# Shaping a minibinder against CheW

The target was the chemotaxis protein CheW from Bacillota, an adaptor that couples chemoreceptors to the kinase CheA. The site lay mostly along its β-strands, bordered by loops and a helix.

Target sequence: MEPQGGKYLTFQIAEEEYGIPIQNIKEIIGMMDITSIPRTPEYIKGVINLRGKIIPIMDLRLKFNLAERVYNHRTCIIVVEINLADTKKLMGIVVDTVSEVVNIQKAEIEQSPQYGTDIEQEFLTGLGKVKGKVILLLKIEKVLNMEEMVLLKEMK

Starting minibinder, 85 residues: HEEKIENVIPFRPPDEDGNKVESVLLITDIGVKPFPVASEKNPKNIDVDELVEKLKKMSVEEAIKYLKSLREKGVKYPYKFFEEQ

Here is the predicted structure of the unmutated complex.
């Protein structure tokens, strides 16, 4: 899928800056108490209750096989909406901090990165090169694979 | 040319001291307008989902005026990269 120019929310995980298209974002919040769910992968931290909606939470550091970090006052949950088998589902992703909203032109996106990164390239739509910074543009649907999404449907 | 609201995103990151600030991002056809409303220390009885749906039906000018009528005095936006309204 080709990356699109437009507005992106940027955030940090470890030493890298990531971006997700603003249209996928439903809400951004600070950390809340997460209720654990037994027998899920380590990166599925559990669920939160957001005004009556039960939202599953994924920790992107753990999904990317990065070192775990104790959550702090800067840690954020980004609530995204994804398409799953003709339905739209909400998922929260935990990130180290939220940075900004930037406009990235299509011409500023390198589509087929040939450079080694620490994350699997199937998770990236491309690299945004804006204001001398490199932003890793995520395919959020690919980060949340279909099997994990099916398992999470049973939670609510 | 009339600027139009395309989306409203609740945006409640912690501030510099770890307190949550109730705000919204008004996504328009031209840009992004952040608008802080209240702090966690003095929470308003605001139905966030109702607020979002209400704002989506307004012009940008109406939405800003409405948000100003709700805004707690002295509340500050915690992130420098967004201009205060």
């Amino acid at each position: 899928m080709e990356p699109q120019g437009g507005k992106y929310l940027t955030f940090q995980i470890a030493e890298e800056e990531y971006g997700i298209p603003i249209q996928n974002i439903k809400e951004i919040i600070g950390m809340m108490d997460i209720t654990s769910i037994p027998r899920t992968p380590e990166y599925i931290k559990g669920v939160i209750n957001l005004r009556g909606k039960i939202i599953p939470i994924m920790d992107l550091r753990l999904k990317f096989n990065l070192a775990e970090r104790v959550y702090n006052h800067r840690t954020c949950i980004i609530v995204v909406e994804i398409n799953l088998a003709d339905t739209k589902k909400l998922m929260g992703i935990v990130v180290d901090t939220v940075s900004e909203v930037v406009n990235i032109q299509k011409a500023e996106i390198e589509q087929s990165p040939q450079y080694g990164t620490d994350i699997e390239q199937e998770f990236l739509t491309g690299l945004g090169k804006v204001k001398g910074k490199v932003i890793l543009l995520l395919k959020i649907e690919k980060v949340l694979n279909m099997e994990e999404m099916v398992l999470l449907k049973e939670m609510k | 040319h009339e600027e139009k609201i395309e989306n409203v995103i609740p945006f409640r990151p912690p501030d510099e001291d770890g307190n949550k600030v109730e705000s919204v991002l008004l996504i328009t056809d031209i840009g992004v307008k952040p608008f802080p409303v209240a702090s966690e220390k003095n929470p308003k009885n605001i139905d966030v989902d109702e607020l979002v749906e209400k704002l989506k039906k307004m012009s940008v000018e109406e939405a800003i005026k409405y948000l100003k009528s709700l805004r707690e005095k002295g509340v500050k936006y915690p992130y420098k990269f967004f201009e205060e309204q």

Every structure and binding outcome here came from computation, not from experiment.

At the start, the binder's first strand paired with a target strand, binder P10 and R12 forming backbone hydrogen bonds along target I28 to G30. Binder I9 nestled against target I22, I25 and E27. Elsewhere, binder V32 met target K7 and V101, binder F81 rested on target S99, and binder D49 formed a salt bridge with target R51.

## H1G, I27V and Y77F

The first candidate combined H1G, I27V and Y77F, and computed binding went up. Binder positions 1 and 77 had no stable target contact before or after. At 27, isoleucine had grazed target I22, and the smaller valine grazed K7 as well. Such faint contacts did not explain the gain. This became the running best.

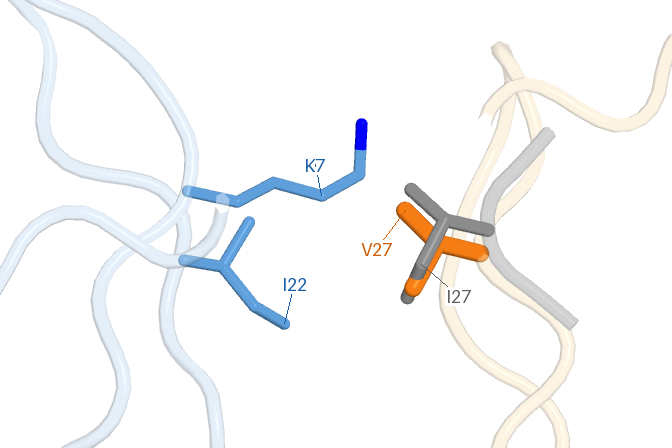
Binder change I27V, with the old side chain gray, the new one orange, and target K7 and I22 blue. Only one of the repeated predictions is pictured each time, with dashes for its possible hydrogen bonds; some don't hold up in repeat predictions, and the text doesn't count them.

## I9Y

I9Y alone brought a large predicted loss. The binder's isoleucine had fitted against target I22, I25 and E27; with tyrosine, the complex could not be modelled reliably. A bulky ring with a polar tip probably suited this largely aliphatic patch poorly.

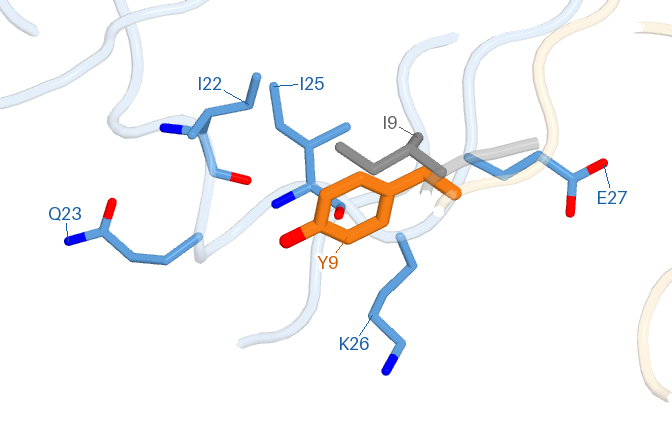
I9Y laid onto the earlier design's pose, beside target I22, I25 and E27.

## N7D, R12P and D29M

With N7D, R12P and D29M, computed binding fell sharply. No dependable binding position emerged. Binder N7 and D29 had only skimmed the target, whereas R12 had leaned on target I29 and hydrogen-bonded to the backbone of I28 and G30. Proline lacks a backbone amide hydrogen, so broken strand pairing was the likeliest cause, though R12P was never tried alone.

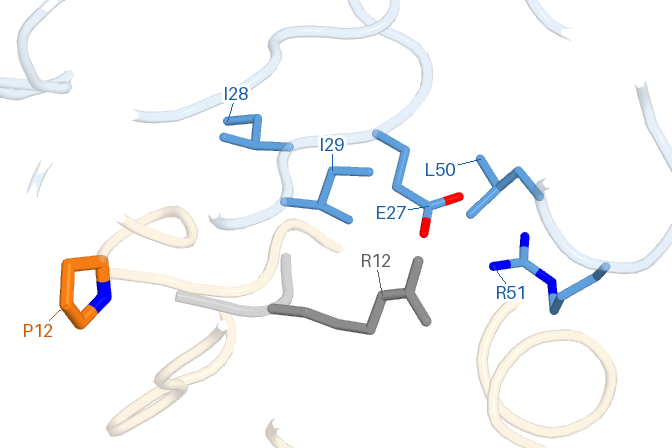
R12P superimposed on the earlier design's pose, with target E27, I28, I29 and R51.

## V48K and F81Y

Predicted binding was greatly reduced by V48K with F81Y. Binder V48 had lain against target R51, and lysine kept that contact while setting one positive charge beside another. Binder F81 had pressed on target S99 and E100, but tyrosine merely brushed V98 and S99. Repulsion, looser packing or both could have been responsible.

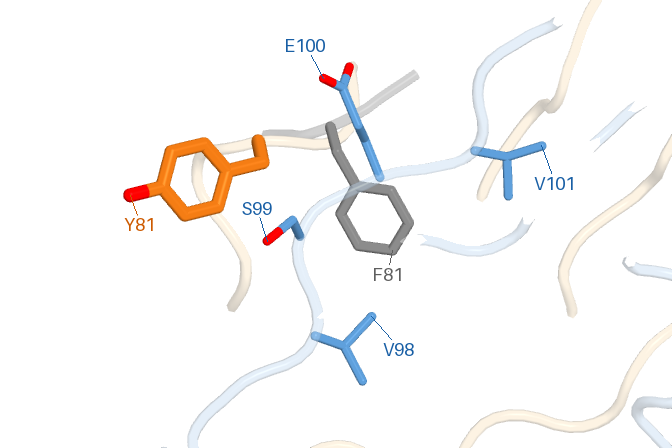
F81Y with target V98, S99, E100 and V101.

## E6W and V32M

Next came E6W and V32M, a large predicted loss. Binder W6 and V27 now engaged target K7 more closely, while binder position 32 traded K7 for target E100 and kept V101. Flexible methionine may have fitted the strand less well than β-branched valine, but the contacts gave no clear answer.

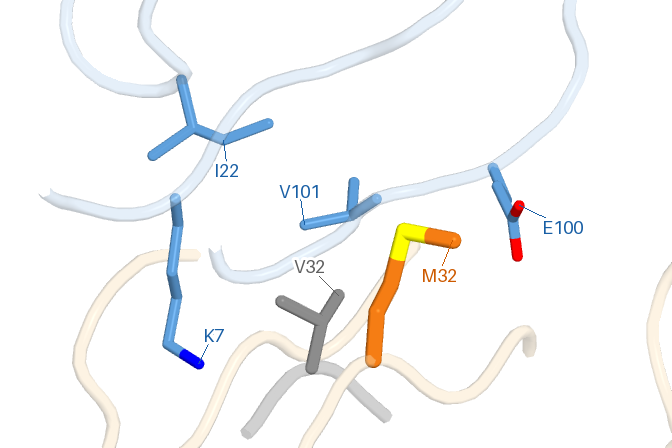
V32M among target K7, I22, E100 and V101.

## G31Y and F82S

G31Y and F82S together gave a predicted gain. Binder position 31 lost its light touch on target K7, and position 82 left target V101. Binder P13 settled against target I28 and I29, while target G30 lost its backbone hydrogen bond with binder R12 and its packing with binder P14 and K20. Since neither new side chain held a lasting target contact, the benefit may have been indirect. Both changes were carried forward.

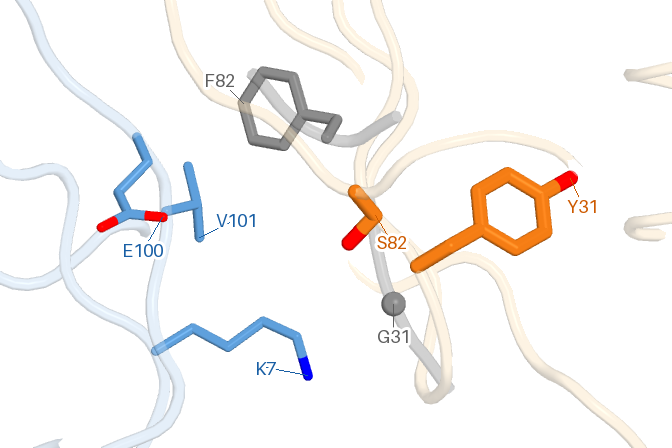
F82S and G31Y with target K7, E100 and V101.

## P14F

With P14F, predicted binding was improved. In this binder loop, proline had scarcely reached target G30 and H73; phenylalanine lay against both, and M31 too. Binder R12 regained its backbone hydrogen bond to target G30, although binder P13 let go of target I28 and I29. The broad ring plausibly covered surface that proline could not, and this candidate became the running best.

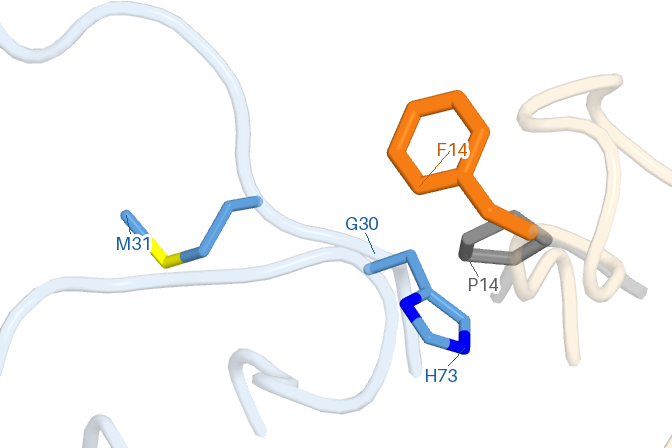
P14F beside target G30, M31 and H73.

## I9L, P78K and S82L

Computed binding went far down with I9L, P78K and S82L. Binder L9 kept target I22 and I25 but exchanged E27 for K26 and I28. Binder P78 had hydrogen-bonded through its backbone to target R74; lysine instead lay against that arginine, bringing like charges together. Binder L82 gained a backbone hydrogen bond with target V101, while binder F81 lost target E100. Altered packing and repulsion may have outweighed the new bond.

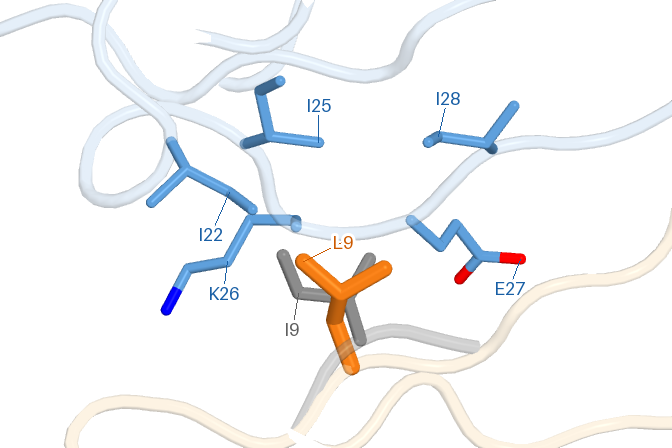
I9L with target I22, I25, K26, E27 and I28.

## P10G, Y31E and S39G

The candidate carrying P10G, Y31E and S39G showed a large predicted loss. Its placement on the target became uncertain. Binder Y31 and S39 had made no persistent contact, but P10 had rested on target E27 and bonded to the backbone of I28. Suspicion therefore fell on G10, which could have loosened the pairing strand, although the other changes might have disturbed the fold.

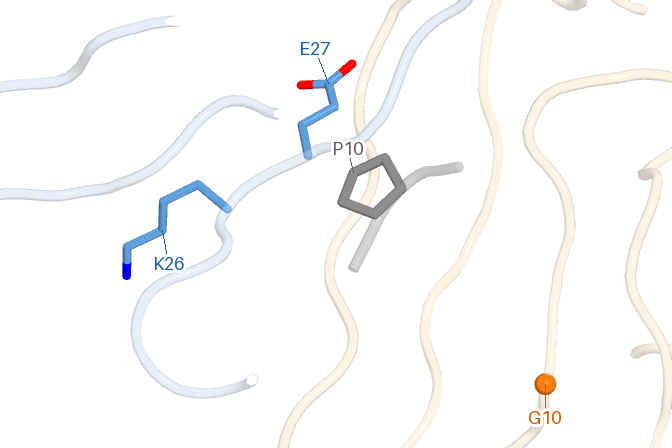
P10G overlaid on the earlier design's pose, with target K26 and E27.

## P10G and F14E

Pairing P10G with F14E sent computed binding steeply down. Binder G10 kept the backbone bond to target I28 but lost the packing against E27. Binder E14 retained target H73 while giving up G30 and M31. A new hydrogen bond from binder N7 to the backbone of target I22 apparently did not compensate. Both changes removed a nonpolar ring from the interface, and their effects could not be separated.

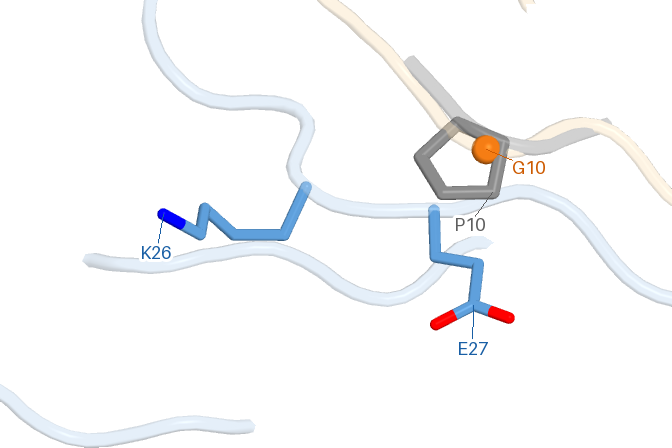
P10G beside target K26 and E27.

## I30K

I30K left predicted binding essentially unchanged. The binder's isoleucine had no regular target contact, and lysine only grazed target K7; binder D49 also gained packing against target R51. This loop position probably sat too far out for the charge to matter much. The change was not kept.

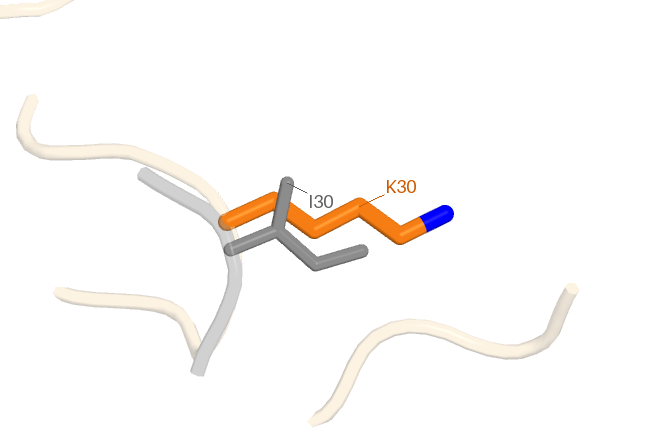
I30K, with no target residue near enough to be drawn.

## E6A, E16D and K80H

A large predicted loss followed E6A, E16D and K80H. Only glancing contacts disappeared: binder E6 with target K7, binder E16 with target H73, and binder K80 with target S99 and E100. Weaker attraction to K7 and E100 may have contributed, but the contacts hardly accounted for so large a drop.

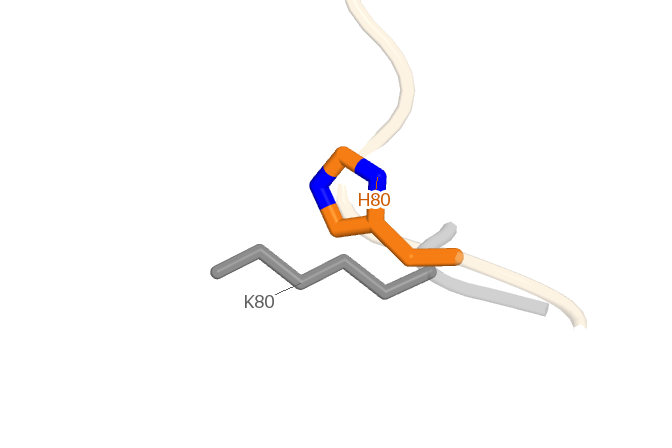
K80H, with no target residue within drawing range.

## I9L, E16L and S82G

Under I9L, E16L and S82G, predicted binding was much reduced. Binder L9 again held target I22 and I25 and met K26 in place of E27. Binder position 16 lost its slight contact with target H73, and position 82 stayed unengaged. The repeated shift suggested that isoleucine's branching mattered, though leucine was never tested by itself.

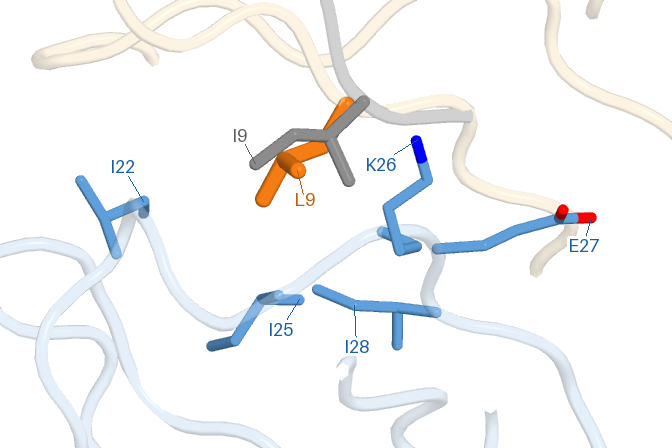
I9L alongside target I22, I25, K26 and E27.

## I9V and Y79M

Computed binding went down with I9V and Y79M. Binder V9, a carbon short of isoleucine, kept target E27 but lost I22 and I25, while binder M79 sat on target V98 as tyrosine had. Binder N7 gained a hydrogen bond to the backbone of target I22, and binder D49 lay against target R51 but near the like-charged E27. Lost hydrophobic contact at position 9 was a plausible, unproven cause.

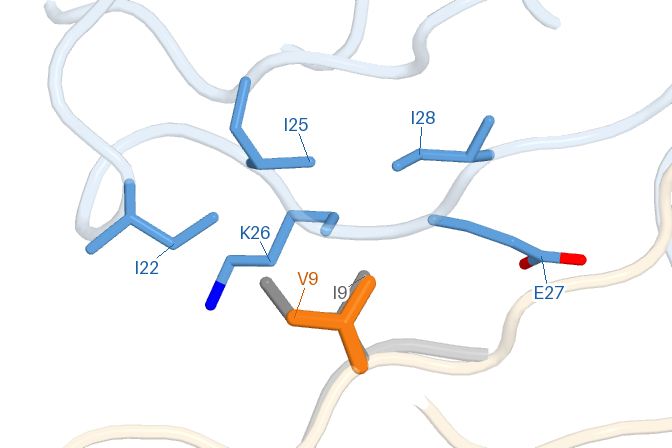
I9V with target I22, I25 and E27.

## E16K and F81H

E16K with F81H produced a large predicted loss. Binder position 16 still skimmed target H73 despite its reversed charge. Binder F81 had spanned target V98, E100 and V101, whereas histidine made no lasting contact. The smaller, more polar ring probably suited those valines poorly, although E16K could have contributed.

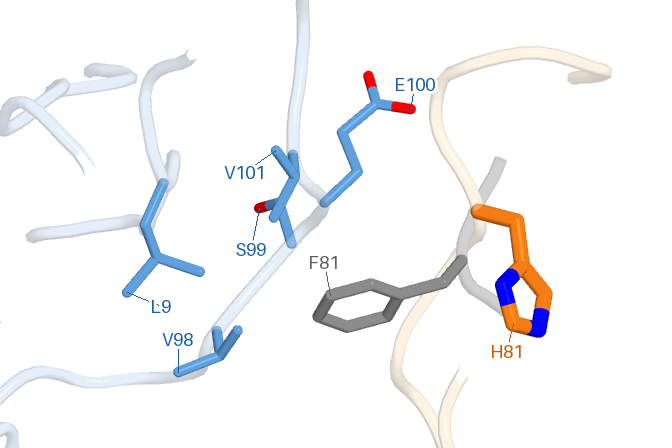
F81H with target L9, V98, E100 and V101.

## The final design

The overall best was the P14F candidate, which also carried H1G, I27V, G31Y, Y77F and F82S. Its predicted binding was greatly improved over the start, and its interface was modelled with confidence.

Final sequence: GEEKIENVIPFRPFDEDGNKVESVLLVTDIYVKPFPVASEKNPKNIDVDELVEKLKKMSVEEAIKYLKSLREKGVKFPYKFSEEQ

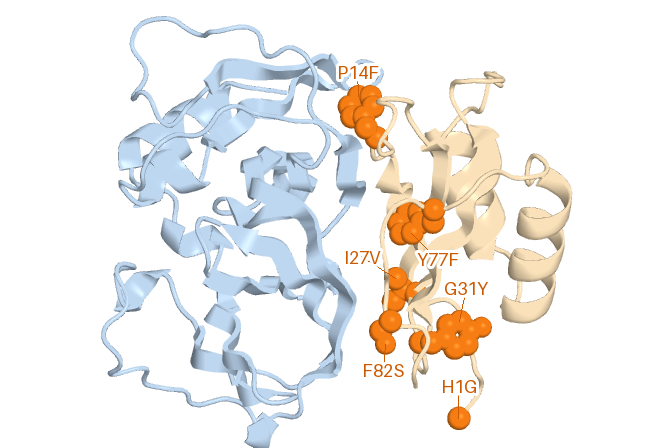
The final complex, with the target pale blue, the binder pale orange, and side chains that differ from the start as orange spheres.

## What CheW wanted from a binder

The predictions favored a binder strand paired with target I28 and G30 through the backbones of P10 and R12, with binder F11 lying against I28. At binder position 9, they favored isoleucine against target I22, I25 and E27. They also favored nonpolar rings in the binder's loops: F14 over target G30, M31 and H73, the only gain traced to a single change, and F81 over target V98, E100 and V101.

In support, binder V32 bridged target K7 and V101, and binder Y79 covered target V98. Salt bridges joined binder R12 to target E27 and binder D49 to target R51, while the binder's backbone hydrogen-bonded to target K7 from T28 and D29, and to target R74 from P78.

The clearest thing to avoid was tyrosine at binder position 9. More tentatively, because the changes came in groups, the predictions disfavored leucine or valine at 9, glycine at 10, proline at 12, glutamate at 14, methionine at 32, more polar rings at 81, and lysines facing target R51 or R74.